# Side-chain edits in a nanobody against fungal riboflavin kinase

Target, fungal riboflavin kinase: MTERQLIVGPETVEKPYPVYLKGEITKGFGRGSRELGVPTANLPQDVADSAASVLETGVYYGWARACHTDKVYPMVMSYGWNPFYKNEKRSAEVHLINTFPEDFYGEELRVIVLSYIRPELNYTTLDALIKDIMFDIEVSKHSLEREDYLKYSKDDFFKD

Starting nanobody, numbered sequentially along its chain: ELQLVESGGGLVQAGGSLTVSCAASGDTSGTLIMGWSRQAPGKERELVAEIEGEGRTNYADTVKGRFTISRDNAKNTLYLQMNSLKPEDTAMYYCAAITYHGFHTTYHWGQGTQVTVSG

Folding the sequences together gives this model.
Amino acid sequence: MTERQLIVGPETVEKPYPVYLKGEITKGFGRGSRELGVPTANLPQDVADSAASVLETGVYYGWARACHTDKVYPMVMSYGWNPFYKNEKRSAEVHLINTFPEDFYGEELRVIVLSYIRPELNYTTLDALIKDIMFDIEVSKHSLEREDYLKYSKDDFFKD
Amino acid sequence: ELQLVESGGGLVQAGGSLTVSCAASGDTSGTLIMGWSRQAPGKERELVAEIEGEGRTNYADTVKGRFTISRDNAKNTLYLQMNSLKPEDTAMYYCAAITYHGFHTTYHWGQGTQVTVSG
Repeated sequence: MTERQLIVGPETVEKPYPVYLKGEITKGFGRGSRELGVPTANLPQDVADSAASVLETGVYYGWARACHTDKVYPMVMSYGWNPFYKNEKRSAEVHLINTFPEDFYGEELRVIVLSYIRPELNYTTLDALIKDIMFDIEVSKHSLEREDYLKYSKDDFFKD
Repeated sequence: ELQLVESGGGLVQAGGSLTVSCAASGDTSGTLIMGWSRQAPGKERELVAEIEGEGRTNYADTVKGRFTISRDNAKNTLYLQMNSLKPEDTAMYYCAAITYHGFHTTYHWGQGTQVTVSG
């Protein structure tokens, strides 16, 4: 717990990555006065289910682009179980780093998943949850600066 | 399916005391915060008190020093001890819980219990 590293994953991108996902995004679940301050976009259920053959549950990093902007953002993704389906189906929640997705809901999101960060953990306090998520964001930003990861920000998958 | 059921509301004289309880049942996994909110007629719902898994508490200024929130984890029950009650404390009192999944949180609400403080 006290020894998380900012660089996670091998020096070069390795199988099963890159993993390419796309779909129309909606607001994530959850609301209230104690929101995490980490707005997310849900990928469609069929897209989340399709990734189960290559991704285990956990937290991931990579690149993402919403279709009506030219900008590609670093992202973190929570890939877990969907509570609306009694935890029988997967969910994919994406946070675009340094932007707010309210202007992007209803648009197609393209996501390249490049590495696993950590498993999902059990939390008993909101502060502990937020601390780990904020560190995941720093892991994504730092890990993506390496040459073999950075090149995917220019990948043809993000081009119209 | 987290369910919250409040009890213990009623009529009490100004200056008196009352304890309300909230029993949590069903899927309690992922619970980060439990708390009490209240809504008086014609007013917005307001936070009264909350407690998180490590025992840290937070109170609205209007109830500090008079109300105490506590939790019995073995019974999955949340309590609100209300002392020195005022007519202004009259409201429907709602139990709430915040759970998480992935990067987001969800609010759960009970049906409420009425507290009426007569002057």

None of these binders has been made or assayed, so every structure and outcome is a prediction.

## CDR3 at the target's strands and glycine-rich loop

The first trial is F103L. In CDR3, the binder's F103 rests against target T40, V59, V76, M77, S78 and I133, and its backbone hydrogen-bonds to target E93. The variant is far inferior by the score, so the start remains the baseline. No reliable binding pose emerges. Leucine is also hydrophobic, but probably cannot fill this pocket as the flat ring does.

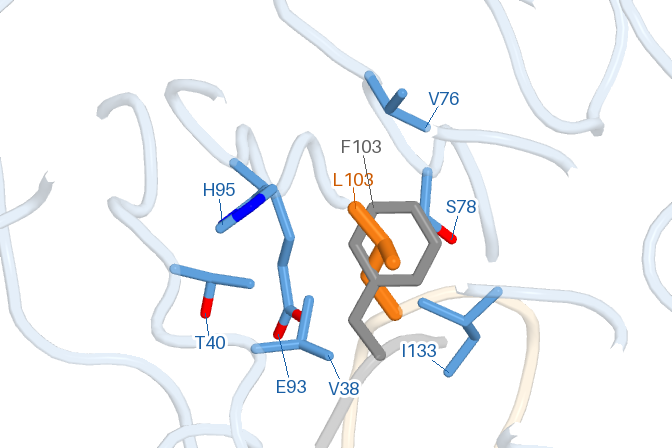
F103L near target T40, V76, S78 and I133, with the old side chain gray, the new one orange and target residues blue. Dashes in these pictures mark polar contacts in a single prediction; the text follows the consensus of the predictions, so the two can differ.

Next comes G102E+F103Q, which replaces the same ring and the adjacent glycine, a residue that only brushes target S78, E93, L129 and I133. The modelled interaction gets much weaker, and the binder cannot be placed with confidence. Burying polar groups here is plausibly costly, though the trial does not separate the two edits.

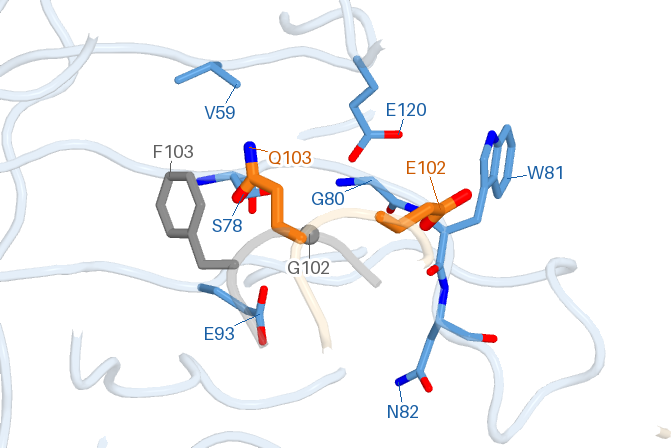
G102E+F103Q laid onto the baseline's pose, near target V59, S78, W81 and E93.

Y107D removes a CDR3 tyrosine that lies against target G32 and hydrogen-bonds to S33. This variant is superior by the score and becomes the baseline. Aspartate only grazes those two residues, so direct contacts do not explain the gain. A negative charge may suit a target loop carrying R31 and R34.

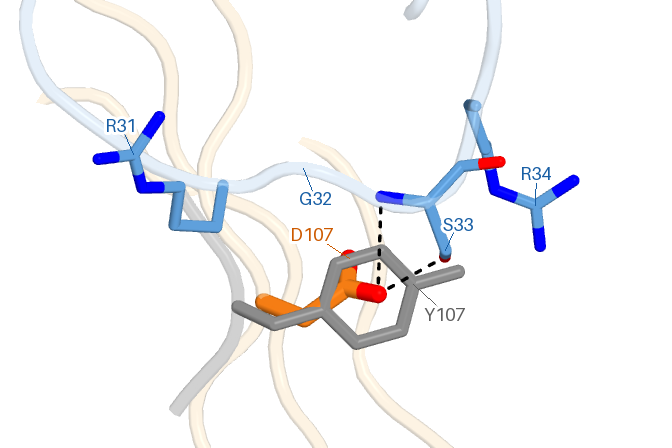
Y107D beside target R31, G32, S33 and R34.

## The CDRs along the target's F29–L36 and L121–T125 loops

L32N+T105W changes two binder loops. In CDR1, L32 lies along target Y123, T124, T125 and L126, while T105 in CDR3 touches target L36 and shares a backbone hydrogen bond with target G32. The pair is far inferior by the score and yields no dependable pose. Lost hydrophobic contact, tryptophan's bulk or both could be responsible.

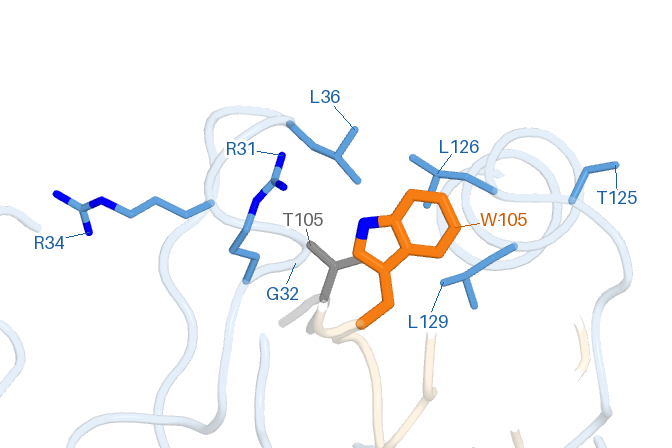
T105W among target G32, R34, L36 and L126.

Y100L+H104S stays within CDR3. The binder's Y100 contacts target Y123 and L129 and hydrogen-bonds to the backbone of L121 and Y123. Its H104 touches target G28 and bonds to T40 and E93. The modelled interaction gets weaker, and the pair is not kept.

Leucine preserves the packing but loses the hydrogen bonds. Serine bonds to target E93 and the backbone of F29, and binder T105 gains a backbone bond to target G30. The missing tyrosine hydroxyl is a possible cause, but this trial alone cannot assign the loss.

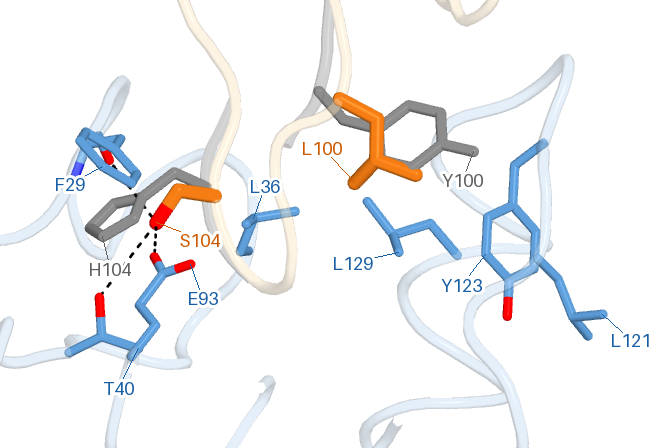
Y100L+H104S with target F29, T40, E93, L121, Y123 and L129.

T106Y enlarges a CDR3 residue that makes only glancing contact with target G30 and G32. By the score it is far inferior, and no convincing complex is predicted. The ring may crowd the target loop or alter the shape of CDR3, so light contact need not mean spare room.

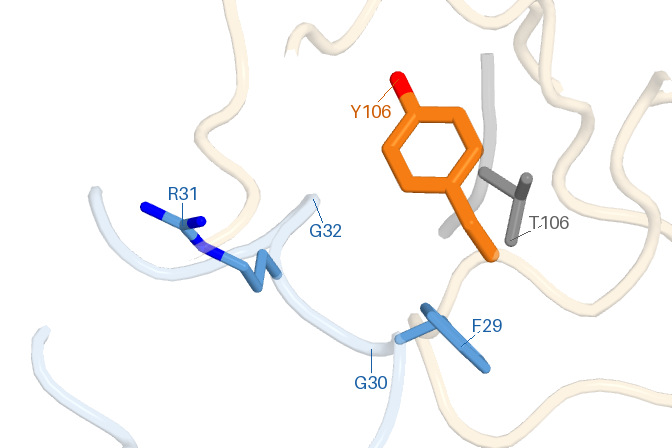
T106Y next to target F29, G30, R31 and G32.

In CDR2, G53S adds a side chain to a glycine whose backbone hydrogen-bonds to that of target T124. The modelled interaction becomes much weaker. Serine loses the bond and hardly reaches T124, which suggests that this close approach depends on glycine's small size or backbone freedom.

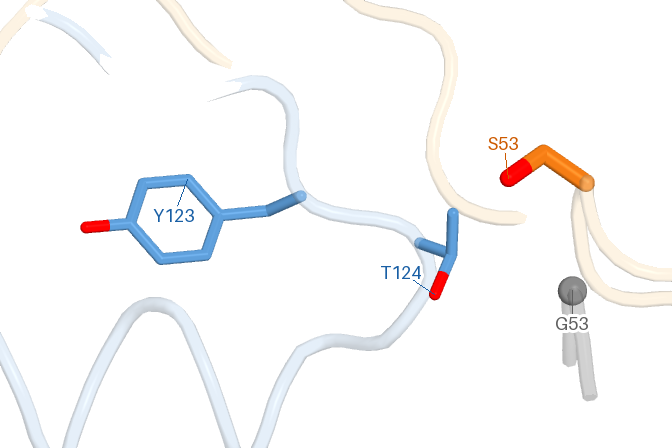
G53S beside target Y123 and T124.

## CDR3 around target E93

F103Q now appears alone, replacing the ring held among target T40, V59, V76, M77, S78, E93 and I133. The result is far inferior to the baseline by the score, with no trustworthy pose. Glutamine thus does harm even without G102E, probably because an amide is a poor match for a largely nonpolar pocket.

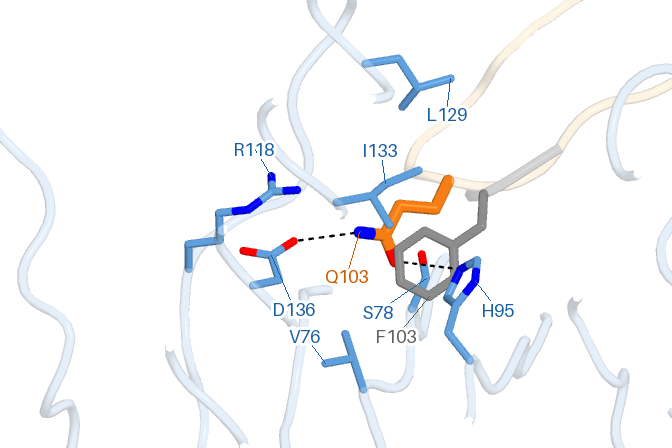
F103Q near target V76, S78, H95, I133 and D136.

H104S also gets its own trial, removing the histidine that contacts target G28 and hydrogen-bonds to T40 and E93. The modelled interaction gets stronger, and H104S joins Y107D in the baseline. Serine retains a bond to E93, while binder E52 gains one to the backbone of target L126. A smaller polar group may satisfy E93 with less crowding. The result also points to Y100L as the liability in the earlier pair.

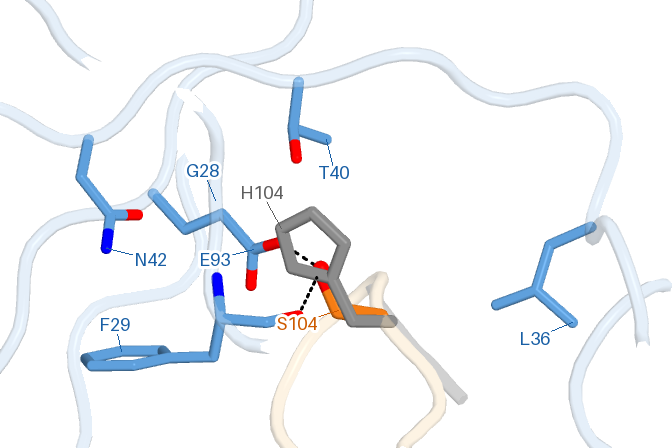
H104S with target G28, F29, T40 and E93.

## The surface around target T124, L126 and R34

L32Y puts an aromatic ring in place of the CDR1 leucine that spans target Y123 through L126. It proves far inferior by the score. Tyrosine keeps only the T124 contact. Binder E50 loses its salt bridge to target R34, and binder E52 and G53 lose their hydrogen bonds to the target backbone. New contacts, including a salt bridge from binder D107 to target R31, do not compensate. The larger ring seems to displace neighbouring CDR2.

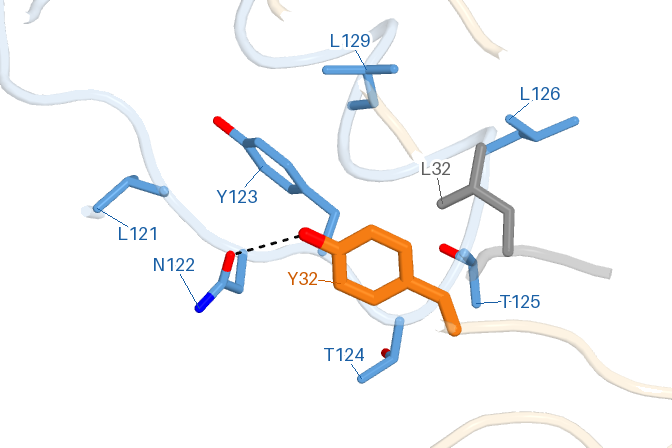
L32Y against target Y123, T124, T125 and L126.

G30R+I98L pairs an edit at binder G30, a CDR1 residue with no consistent target contact, with one at CDR3's I98, which touches target R34. The combination is superior by the score, and both edits enter the baseline. Leucine reaches target L126 as well as R34, arginine finds no steady partner, and binder E52 loses its bond to L126. Better packing by leucine is a reasonable guess, but neither edit is tested alone.

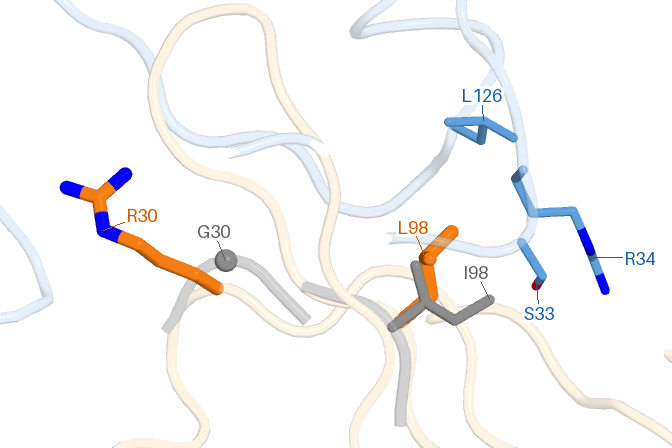
G30R+I98L, shown with target S33, R34 and L126.

I33L+G53A alters binder I33, which skims target R34 and L126, and the CDR2 glycine bonded to target T124. Here the modelled interaction gets weaker. Leucine only brushes R34, while alanine rests against T124 without the backbone hydrogen bond. That loss echoes G53S and fits a need for glycine, although I33L may contribute.

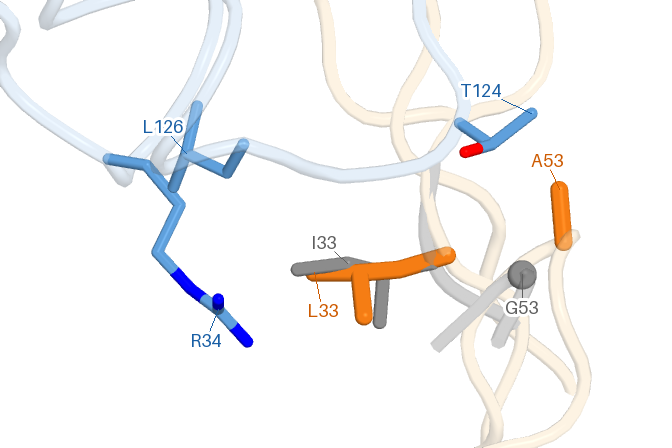
I33L+G53A near target R34, T124 and L126.

## The central pocket and its rim

G102Y places a large ring at the CDR3 glycine that lightly contacts target S78, E93, L129 and I133. The variant is far inferior by the score. Tyrosine presses against S78, and binder F103 loses its backbone bond to E93. Binder R30 gains a salt bridge to target E120, but the added bulk probably disturbs how the loop tip sits.

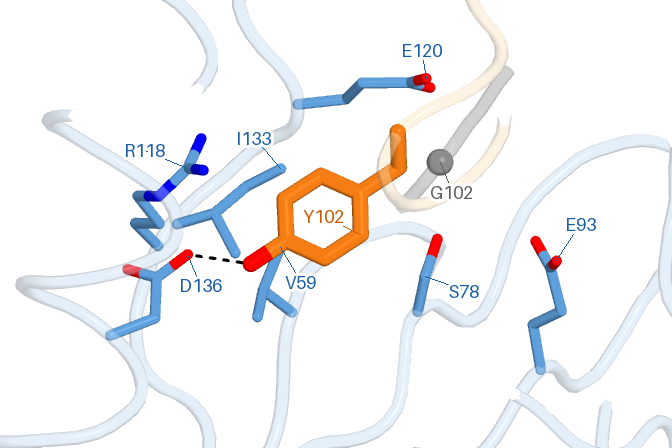
G102Y among target S78, E93, E120 and I133.

L32G+Y100F removes the leucine side chain lying along target Y123 through L126, plus the hydroxyl of binder Y100. That tyrosine now bonds to the backbone of target Y123 and contacts Y123 and L129. The modelled interaction gets far weaker. Glycine scarcely meets Y123 and T124, and phenylalanine shifts onto the stretch that leucine covered. Binder D107 gains a salt bridge to target R31. Either the lost packing or the lost hydrogen bond could account for the decline.

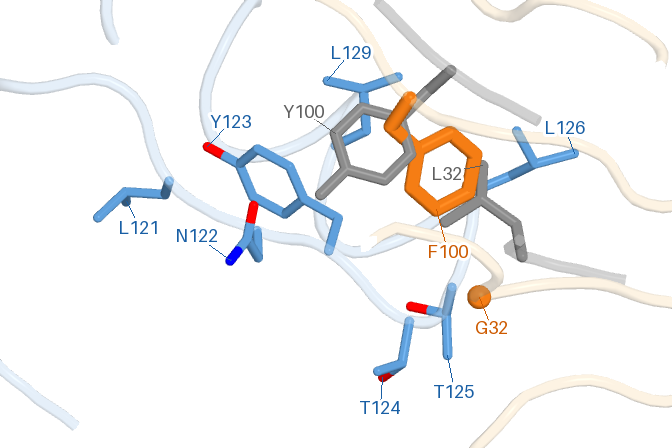
L32G+Y100F with target Y123, T124, T125, L126 and L129.

T105V swaps a hydroxyl for a methyl group. The binder's T105 touches target L36, shares backbone bonds with target R31 and G32, and also bonds to the backbone of R34. The variant is about level by the score, and the baseline keeps threonine. Valine holds the G32 bond and contacts G32 and L36, while binder D107 picks up the R31 salt bridge. Similar shape and the new contacts may offset the lost bonds.

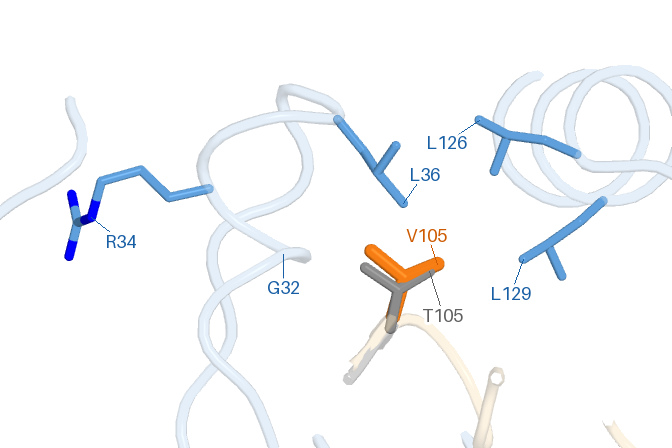
T105V beside target G32, R34 and L36.

Y100P replaces the tyrosine that lies on target Y123 and L129 and bonds to the Y123 backbone. The modelled interaction is much weaker. Proline makes only faint contact with L129, binder L98 leaves target L126, and binder S104 leaves target F29, although the D107 salt bridge appears again. Beyond removing the ring and hydroxyl, proline probably distorts CDR3.

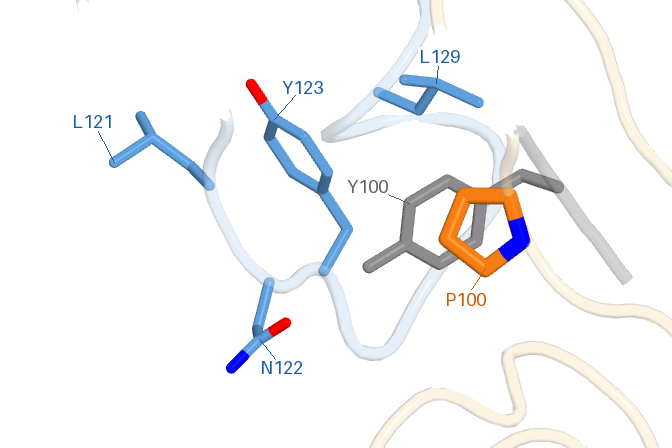
Y100P near target L121, N122, Y123 and L129.

F103W enlarges the ring seated among target T40, V59, V76, M77, S78 and I133. By the score, it is far inferior. Yet tryptophan keeps those contacts and the backbone bond to E93, and adds target H95. Binder H101 also gains contact with target N82, and binder D107 pairs with target R31. The contacts do not explain the loss, though an overfilled pocket is one possibility.

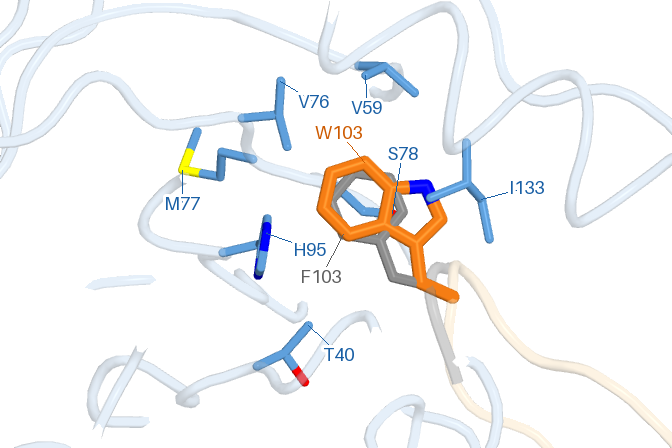
F103W surrounded by target T40, V59, V76, M77, S78, H95 and I133.

## The whole interface

The best design carries G30R+I98L+H104S+Y107D. It is far superior to the start by the score, and its interface is predicted with confidence.

Its sequence: ELQLVESGGGLVQAGGSLTVSCAASGDTSRTLIMGWSRQAPGKERELVAEIEGEGRTNYADTVKGRFTISRDNAKNTLYLQMNSLKPEDTAMYYCAALTYHGFSTTDHWGQGTQVTVSG

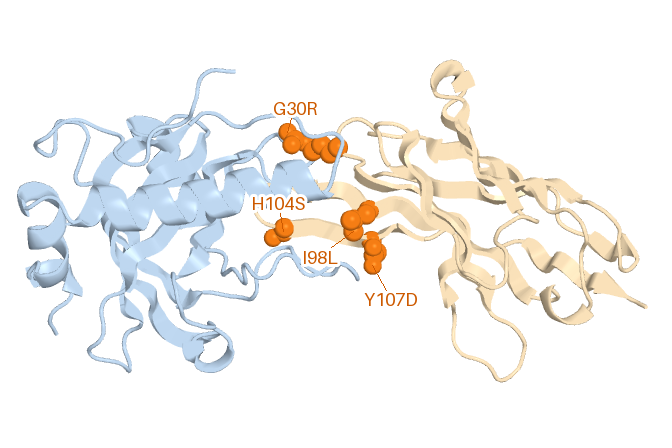
The whole final complex, with the target pale blue, the binder pale orange and side chains that differ from the start as orange spheres.

The predictions favor phenylalanine at binder position 103, in the pocket formed by the target's strands and I133, with glycine beside it at 102. Along target Y123 through L129, they favor leucine at binder position 32, tyrosine at 100 for packing and a hydrogen bond, and glycine at 53 for a close backbone approach. Leucine at 98 and arginine at 30 are supported only as a pair.

Near target E93 and the glycine-rich loop, compact side chains do best: serine at 104, threonine or valine at 105, threonine at 106 and aspartate at 107, which bonds to target S33 in the final model. Binder E50, E54 and H101 also make polar contacts, with target R34, T124 and W81 respectively, but no trial tests them.

The predictions disfavor aromatic bulk at binder positions 32, 102 and 106, proline at 100, a side chain at 53, and smaller, polar or larger replacements for F103. Extra contacts are not enough, since the salt bridge to target R31 appears in several variants whose predicted binding is much weaker.